The starting design is a nanobody that sits against the β-strands of its target, a DUF2283 domain-containing protein.

Target sequence: MEIKYAKDIDILNIELEPGNFEYSEELAEGIILDIGHDGEILSIEIFDVSKRLEEEVTQKIAQKYLAPA

Starting nanobody: QVQLVESGGGLVQAGGSLRLSCAASGFVFSYAIMGWYRQAPGKQRELVAAITGDGRTVYGDSVKGRFTISRGNAKNTVYLQMNSLSVEDTAVYYCARLKVSDGGGGFDEDYAYWGQGTQVTVSS

Folding the sequences together gives this model.
Amino acid sequence: MEIKYAKDIDILNIELEPGNFEYSEELAEGIILDIGHDGEILSIEIFDVSKRLEEEVTQKIAQKYLAPA
Amino acid sequence: QVQLVESGGGLVQAGGSLRLSCAASGFVFSYAIMGWYRQAPGKQRELVAAITGDGRTVYGDSVKGRFTISRGNAKNTVYLQMNSLSVEDTAVYYCARLKVSDGGGGFDEDYAYWGQGTQVTVSS
Repeated sequence: MEIKYAKDIDILNIELEPGNFEYSEELAEGIILDIGHDGEILSIEIFDVSKRLEEEVTQKIAQKYLAPA
Repeated sequence: QVQLVESGGGLVQAGGSLRLSCAASGFVFSYAIMGWYRQAPGKQRELVAAITGDGRTVYGDSVKGRFTISRGNAKNTVYLQMNSLSVEDTAVYYCARLKVSDGGGGFDEDYAYWGQGTQVTVSS
């Protein structure tokens, strides 16, 4: 499981497992699932993260999941 | 089923213009990060432009000011307007559905979904 947060565009991406991407669907507004050919959930994308979480929590996510350059 | 279909490539004179289109299906286009990459013979694939679902854009340094990425969410299509073309722009251009990278402001090509590519050839 890999978790990546792009602070500049405010998107959190959670890669759950490898697989062959078949389609995506919207679970809720701004929460997108990528579905594999076998029906498995490959990833979850969460948009507008800072609008959903308090600023302190968002900063902790950014500090933890921003990789060194 | 996810599909990306590029069109609009071809032969163009230096100083000319060309518009690429990429028709997308099988995913939630309005939220997707879409992009154009290119690969010239003997060179590594490089980012040309990307656009977020809400319209924020980023451009490679070599195309900034000459190329414009845009999207038509009603048509599930992303576009690349290429102006002031030079021979250095000759490459295969790939449409991609992109994933964010580790917070560094880039995209993770290992998780991207790629179109088949369209050839752009700029003659002098």

Numbering runs sequentially along each chain, not by an antibody scheme. The binder's CDR1 lies against target I32 and F47, and CDR2 reaches target I9. CDR3 covers target A6 and I11 and brings positive charges to target E15, D34 and E45. All structures are predicted, and each outcome comes from comparing modelled interfaces, not from measurement. Each step makes one substitution in the incumbent, the best design so far.

## Step 1: R56V

In CDR2, R56 rests on target I9 and hydrogen-bonds to the backbone of target D8. Is R56V predicted to outperform the starting design?

It is, and it becomes the incumbent. Valine only grazes I9, which suggests that the hydrogen bond does not repay the cost of holding a long, flexible arginine in place.

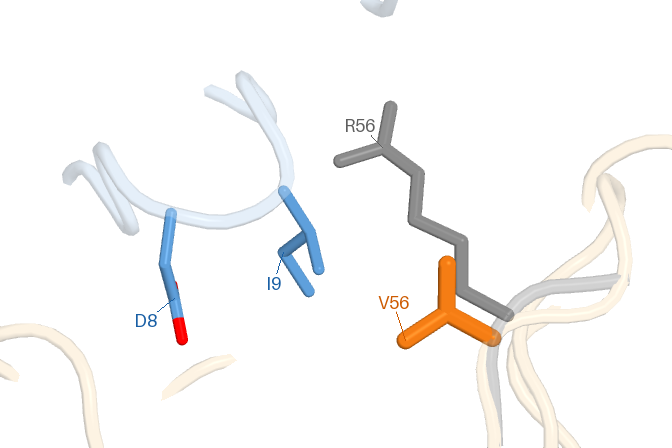
R56V beside target D8 and I9, with the old side chain gray, the new one orange and target residues blue. Here and below, any dashes link polar atoms that lie close in one sampled model; a bond that most other predictions lack is treated as absent in the text.

## Step 2: R97G

R97 in CDR3 lies against target F21 and forms a salt bridge with target D34. Is predicted binding better after R97G, or not?

It is worse. Glycine makes no lasting contact and the binder sits differently, so arginine probably helps set its orientation.

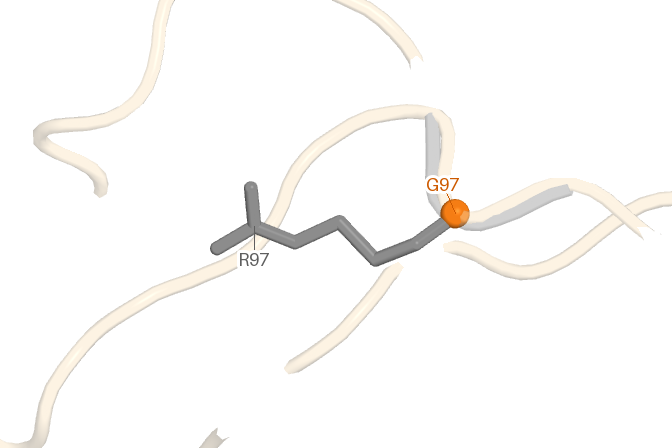
R97G, with the old binder laid onto the new pose.

## Step 3: G103M

G103 in CDR3 brushes target Y5, Y65, L66 and A67. Does G103M enhance modelled binding?

No, it greatly diminishes it, and the binder can no longer be placed reliably. The loop may need glycine's flexibility or lack room for methionine.

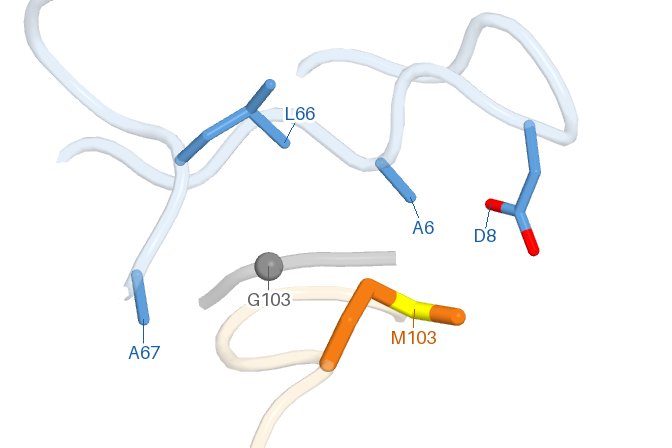
G103M laid onto the earlier pose, near target A6, D8, L66 and A67.

## Step 4: G53S

G53 in CDR2 has no consistent contact with the target. Should we expect G53S to be a better binder than the incumbent?

No, it is predicted to be poorer. Serine just reaches target F47, while binder I33 loses its packing against target I11. Even a small side chain may nudge the neighboring loop.

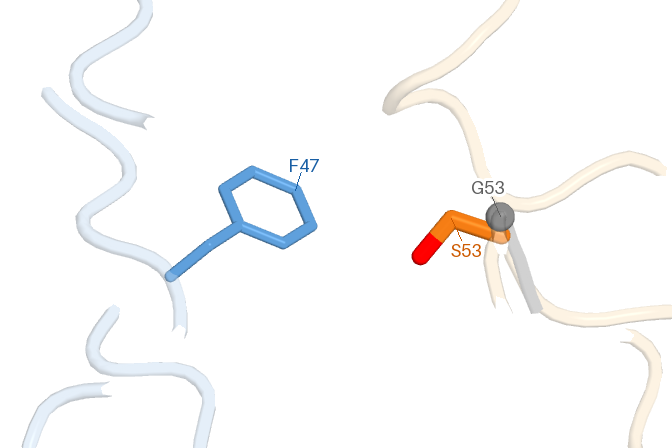
G53S beside target F47.

## Step 5: S101G

S101 in CDR3 lightly touches target K4 and Y5. Is it fair to say that S101G outperforms the incumbent?

Yes, in the prediction, and it is carried forward with R56V. Glycine only skims target K4, A67 and P68, but its neighbors gain: binder K99 packs against target N13, and binder V100 makes a backbone hydrogen bond to it. The salt bridge with target K4 passes from binder D108 to D102. Glycine plausibly lets the loop settle more closely.

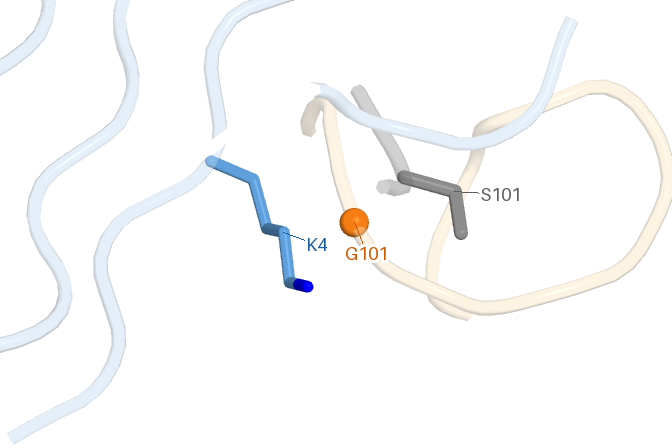
S101G beside target K4.

## Step 6: F27H

F27 in CDR1 makes only glancing contact with target F21 and S24. Is binding expected to improve after F27H, or not?

It is predicted to be far worse, with no dependable binding position. Such light contacts do not explain the loss; perhaps the hydrophobic ring supports the shape of CDR1.

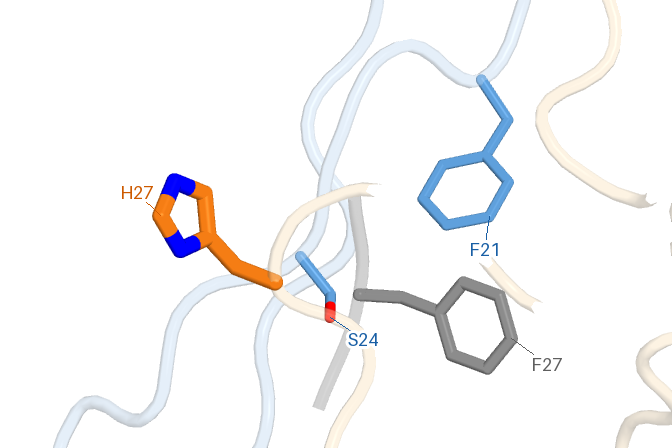
F27H laid onto the earlier pose, near target F21 and S24.

## Step 7: V100S

V100 in CDR3 nestles among target K4, A6 and I11, with a backbone hydrogen bond to target N13. Is computed binding enhanced by V100S?

No, it is sharply diminished, and the binder's placement becomes uncertain. Small, polar serine probably cannot replace valine's nonpolar packing.

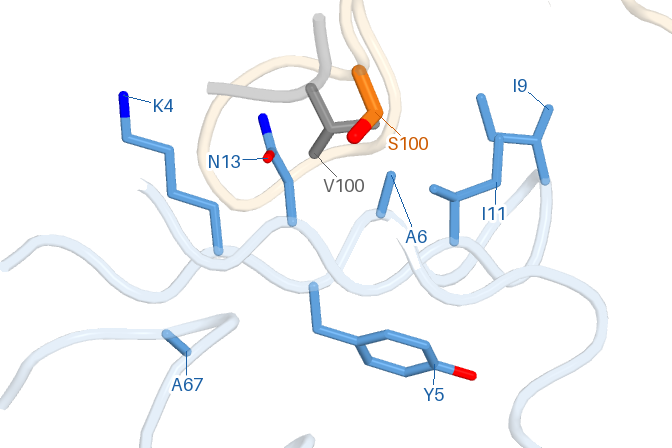
V100S among target K4, A6, I11 and N13.

## Step 8: R97K

Binder R97 still touches target F21 and pairs with target D34. Would you judge R97K, which keeps the charge, the better binder?

It is predicted to be much poorer. Lysine keeps both contacts and adds a salt bridge to target E45, while binder D102 gains target P68. However, binder V28 and V100 lose their backbone hydrogen bonds to target S24 and N13. Arginine's shape, beyond its charge, may keep the interface aligned.

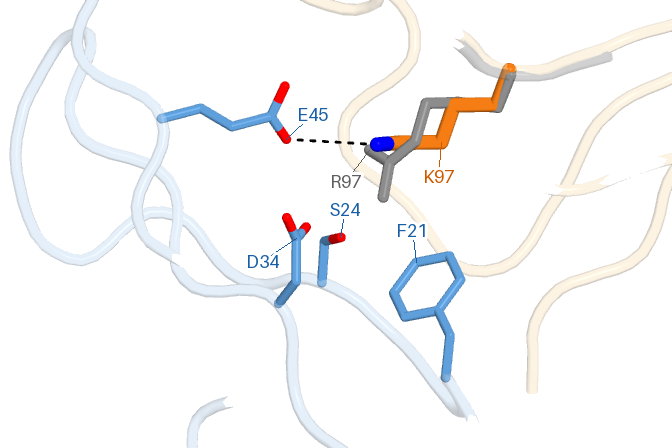
R97K with target F21, S24, D34 and E45.

## Step 9: Y113L

Y113, at the end of CDR3, leans on target F21. Does Y113L outperform the incumbent in the model?

It does, and it is kept alongside R56V/S101G. Leucine still meets F21, although binder R97 no longer does. Binder G26 loses its backbone hydrogen bond to target S24, and binder D54 approaches the like-charged target D48. These contacts do not explain the gain; a smaller side chain may simply fit better.

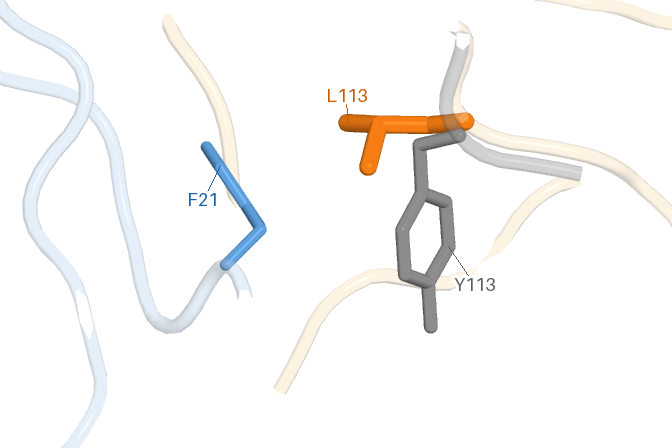
Y113L beside target F21.

## Step 10: V100L

Binder V100 retains its packing against target K4, A6 and I11 and its backbone bond to target N13. Is predicted binding better after V100L, or not?

It is far worse, and no convincing arrangement emerges. Since serine also fails, the site seems to need valine's size and branching as well as its hydrophobicity.

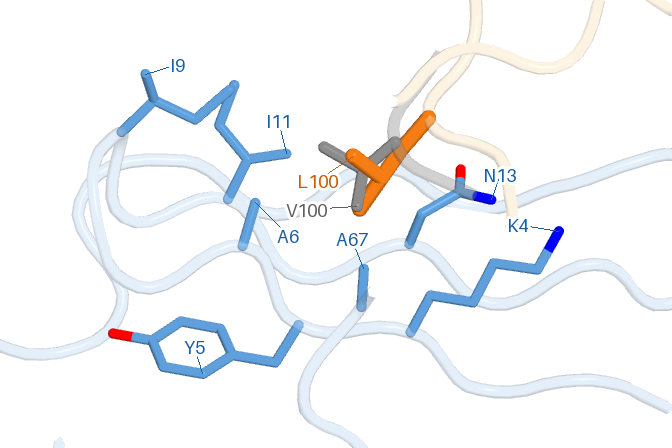
V100L among target K4, A6, I11 and N13.

## Step 11: G101D

G101 in CDR3 skims target K4, A67 and P68. Does G101D enhance modelled binding?

No, it falls steeply. Aspartate and binder D108 form salt bridges with target K4, but binder D102 loses its bridge and V100 its packing there. Binder K99 also switches its salt bridge from target E15 to E45. Glycine beats both serine and aspartate, suggesting that backbone freedom matters more here than a new charge pair.

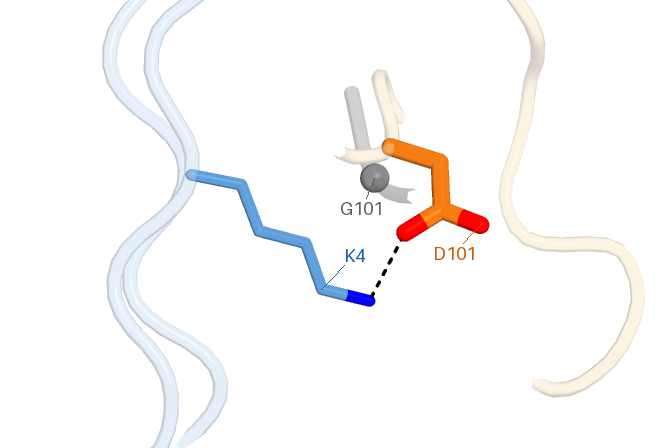
G101D beside target K4.

## Step 12: Y31F

Y31 in CDR1 covers target G30, I32 and F47 and hydrogen-bonds to the G30 backbone. Is the Y31F version a better binder than the incumbent?

No, it is predicted to be poorer. Phenylalanine keeps the packing and adds target E29, but the hydrogen bond disappears. Binder K99 again trades target E15 for E45, and binder D108 nears the like-charged E15. The hydroxyl probably helps anchor the ring.

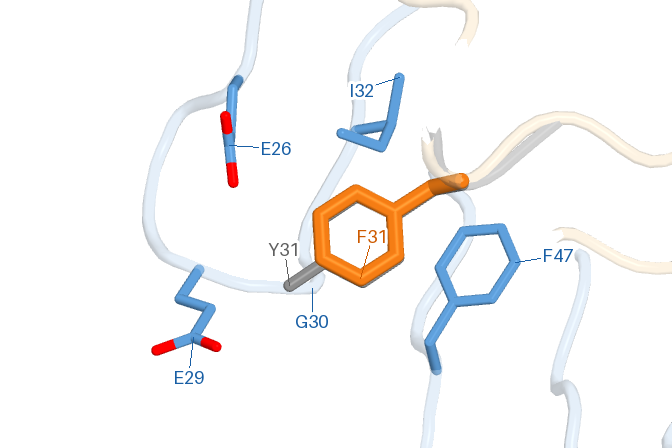
Y31F with target E29, G30, I32 and F47.

## Step 13: V28N

V28 in CDR1 fits against target S24, E25 and I32, with a backbone hydrogen bond to S24. Can we say that V28N outperforms the incumbent?

No, it underperforms by a wide margin in the prediction. Asparagine scarcely reaches S24, and binder Y31 loses its bond to target G30. New contacts from binder R97 to target S24 and E45 do not compensate. Valine's nonpolar bulk likely seats CDR1.

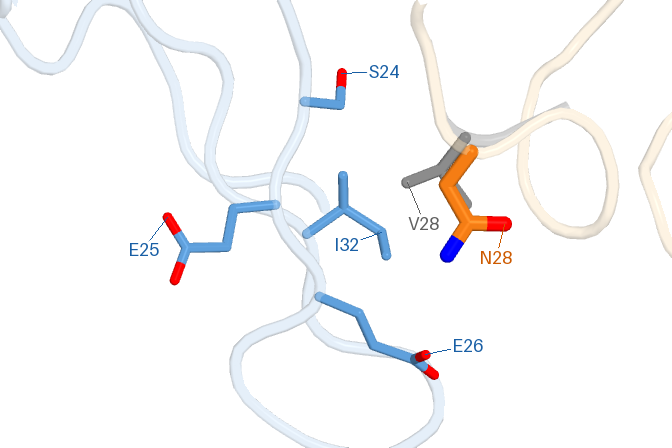
V28N with target S24, E25, E26 and I32.

## Step 14: K99T

K99 in CDR3 forms salt bridges with target E15 and D34, hydrogen-bonds to target S43 and lies against target N13 and E45. Is computed binding better after K99T, or not?

It is much worse. Threonine makes only faint contacts, apparently lacking the reach and charge this acidic patch needs. Binder R97 gains target E45 and binder Y111 bonds to the backbone of target E17, without making up the loss.

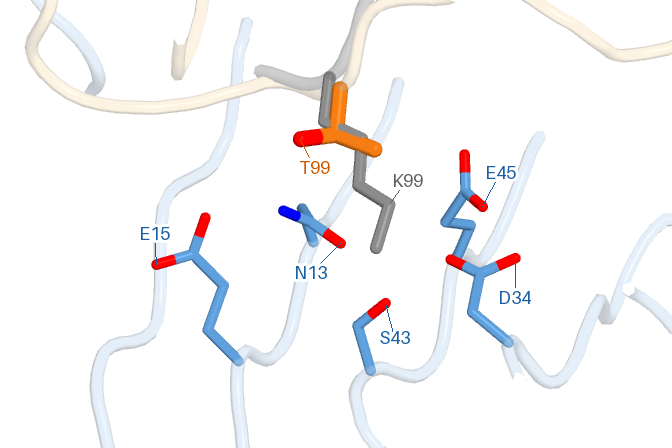
K99T with target N13, E15, D34, S43 and E45.

## Step 15: Y31N

Binder Y31 still lies across target G30, I32 and F47, bonded to the G30 backbone. Is predicted binding enhanced by Y31N?

No, it is greatly diminished. Asparagine touches I32 and F47 but bonds to target E26 instead, and binder K99 loses its links to target E15 and S43. Given the milder loss with phenylalanine, both ring and hydroxyl appear to contribute.

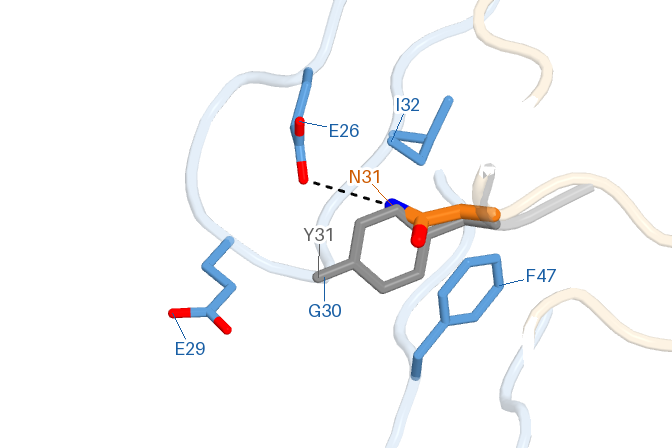
Y31N with target E26, G30, I32 and F47.

## Step 16: L113W

L113 in CDR3 rests against target F21. Would you pick L113W as a better binder than the incumbent?

It is predicted to be far poorer. Tryptophan still meets F21, and binder R97 gains a salt bridge to target E45, so the contacts offer no clear cause. With leucine also ahead of tyrosine, large rings may fit awkwardly here.

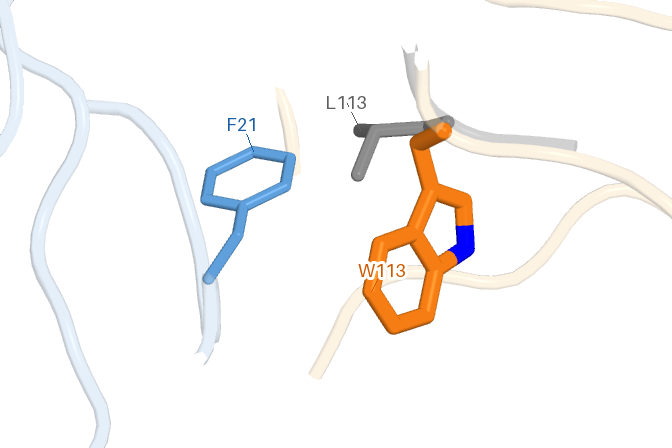
L113W beside target F21.

## What the target wants

The best design is R56V/S101G/Y113L, which has a confidently modelled interface and is predicted to bind far better than the start.

Final sequence: QVQLVESGGGLVQAGGSLRLSCAASGFVFSYAIMGWYRQAPGKQRELVAAITGDGVTVYGDSVKGRFTISRGNAKNTVYLQMNSLSVEDTAVYYCARLKVGDGGGGFDEDYALWGQGTQVTVSS

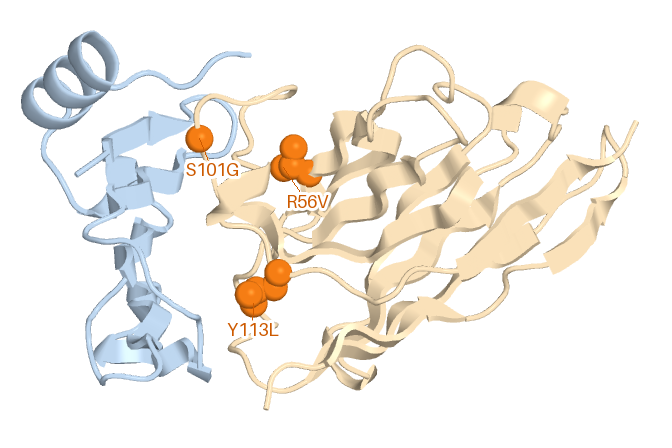
The final complex, with the target pale blue, the binder pale orange and the R56V/S101G/Y113L side chains as orange spheres.

The predictions favor long, positive side chains facing the target's acidic strands: arginine specifically at binder position 97, for target D34, and lysine at 99, for target E15 and D34. They favor valine at 100 against target A6 and I11, valine at 28 against target I32, and tyrosine at 31 to cover target I32 and F47 while bonding to the target backbone.

Around this core, they prefer phenylalanine at binder position 27 and leucine at 113 beside target F21, valine at 56 beside target I9, and glycine at 53, 101 and 103. They argue against adding side chains at those glycines, placing polar residues at 27, 28 or 100, shortening 31, 97 or 99, and enlarging 100 or 113.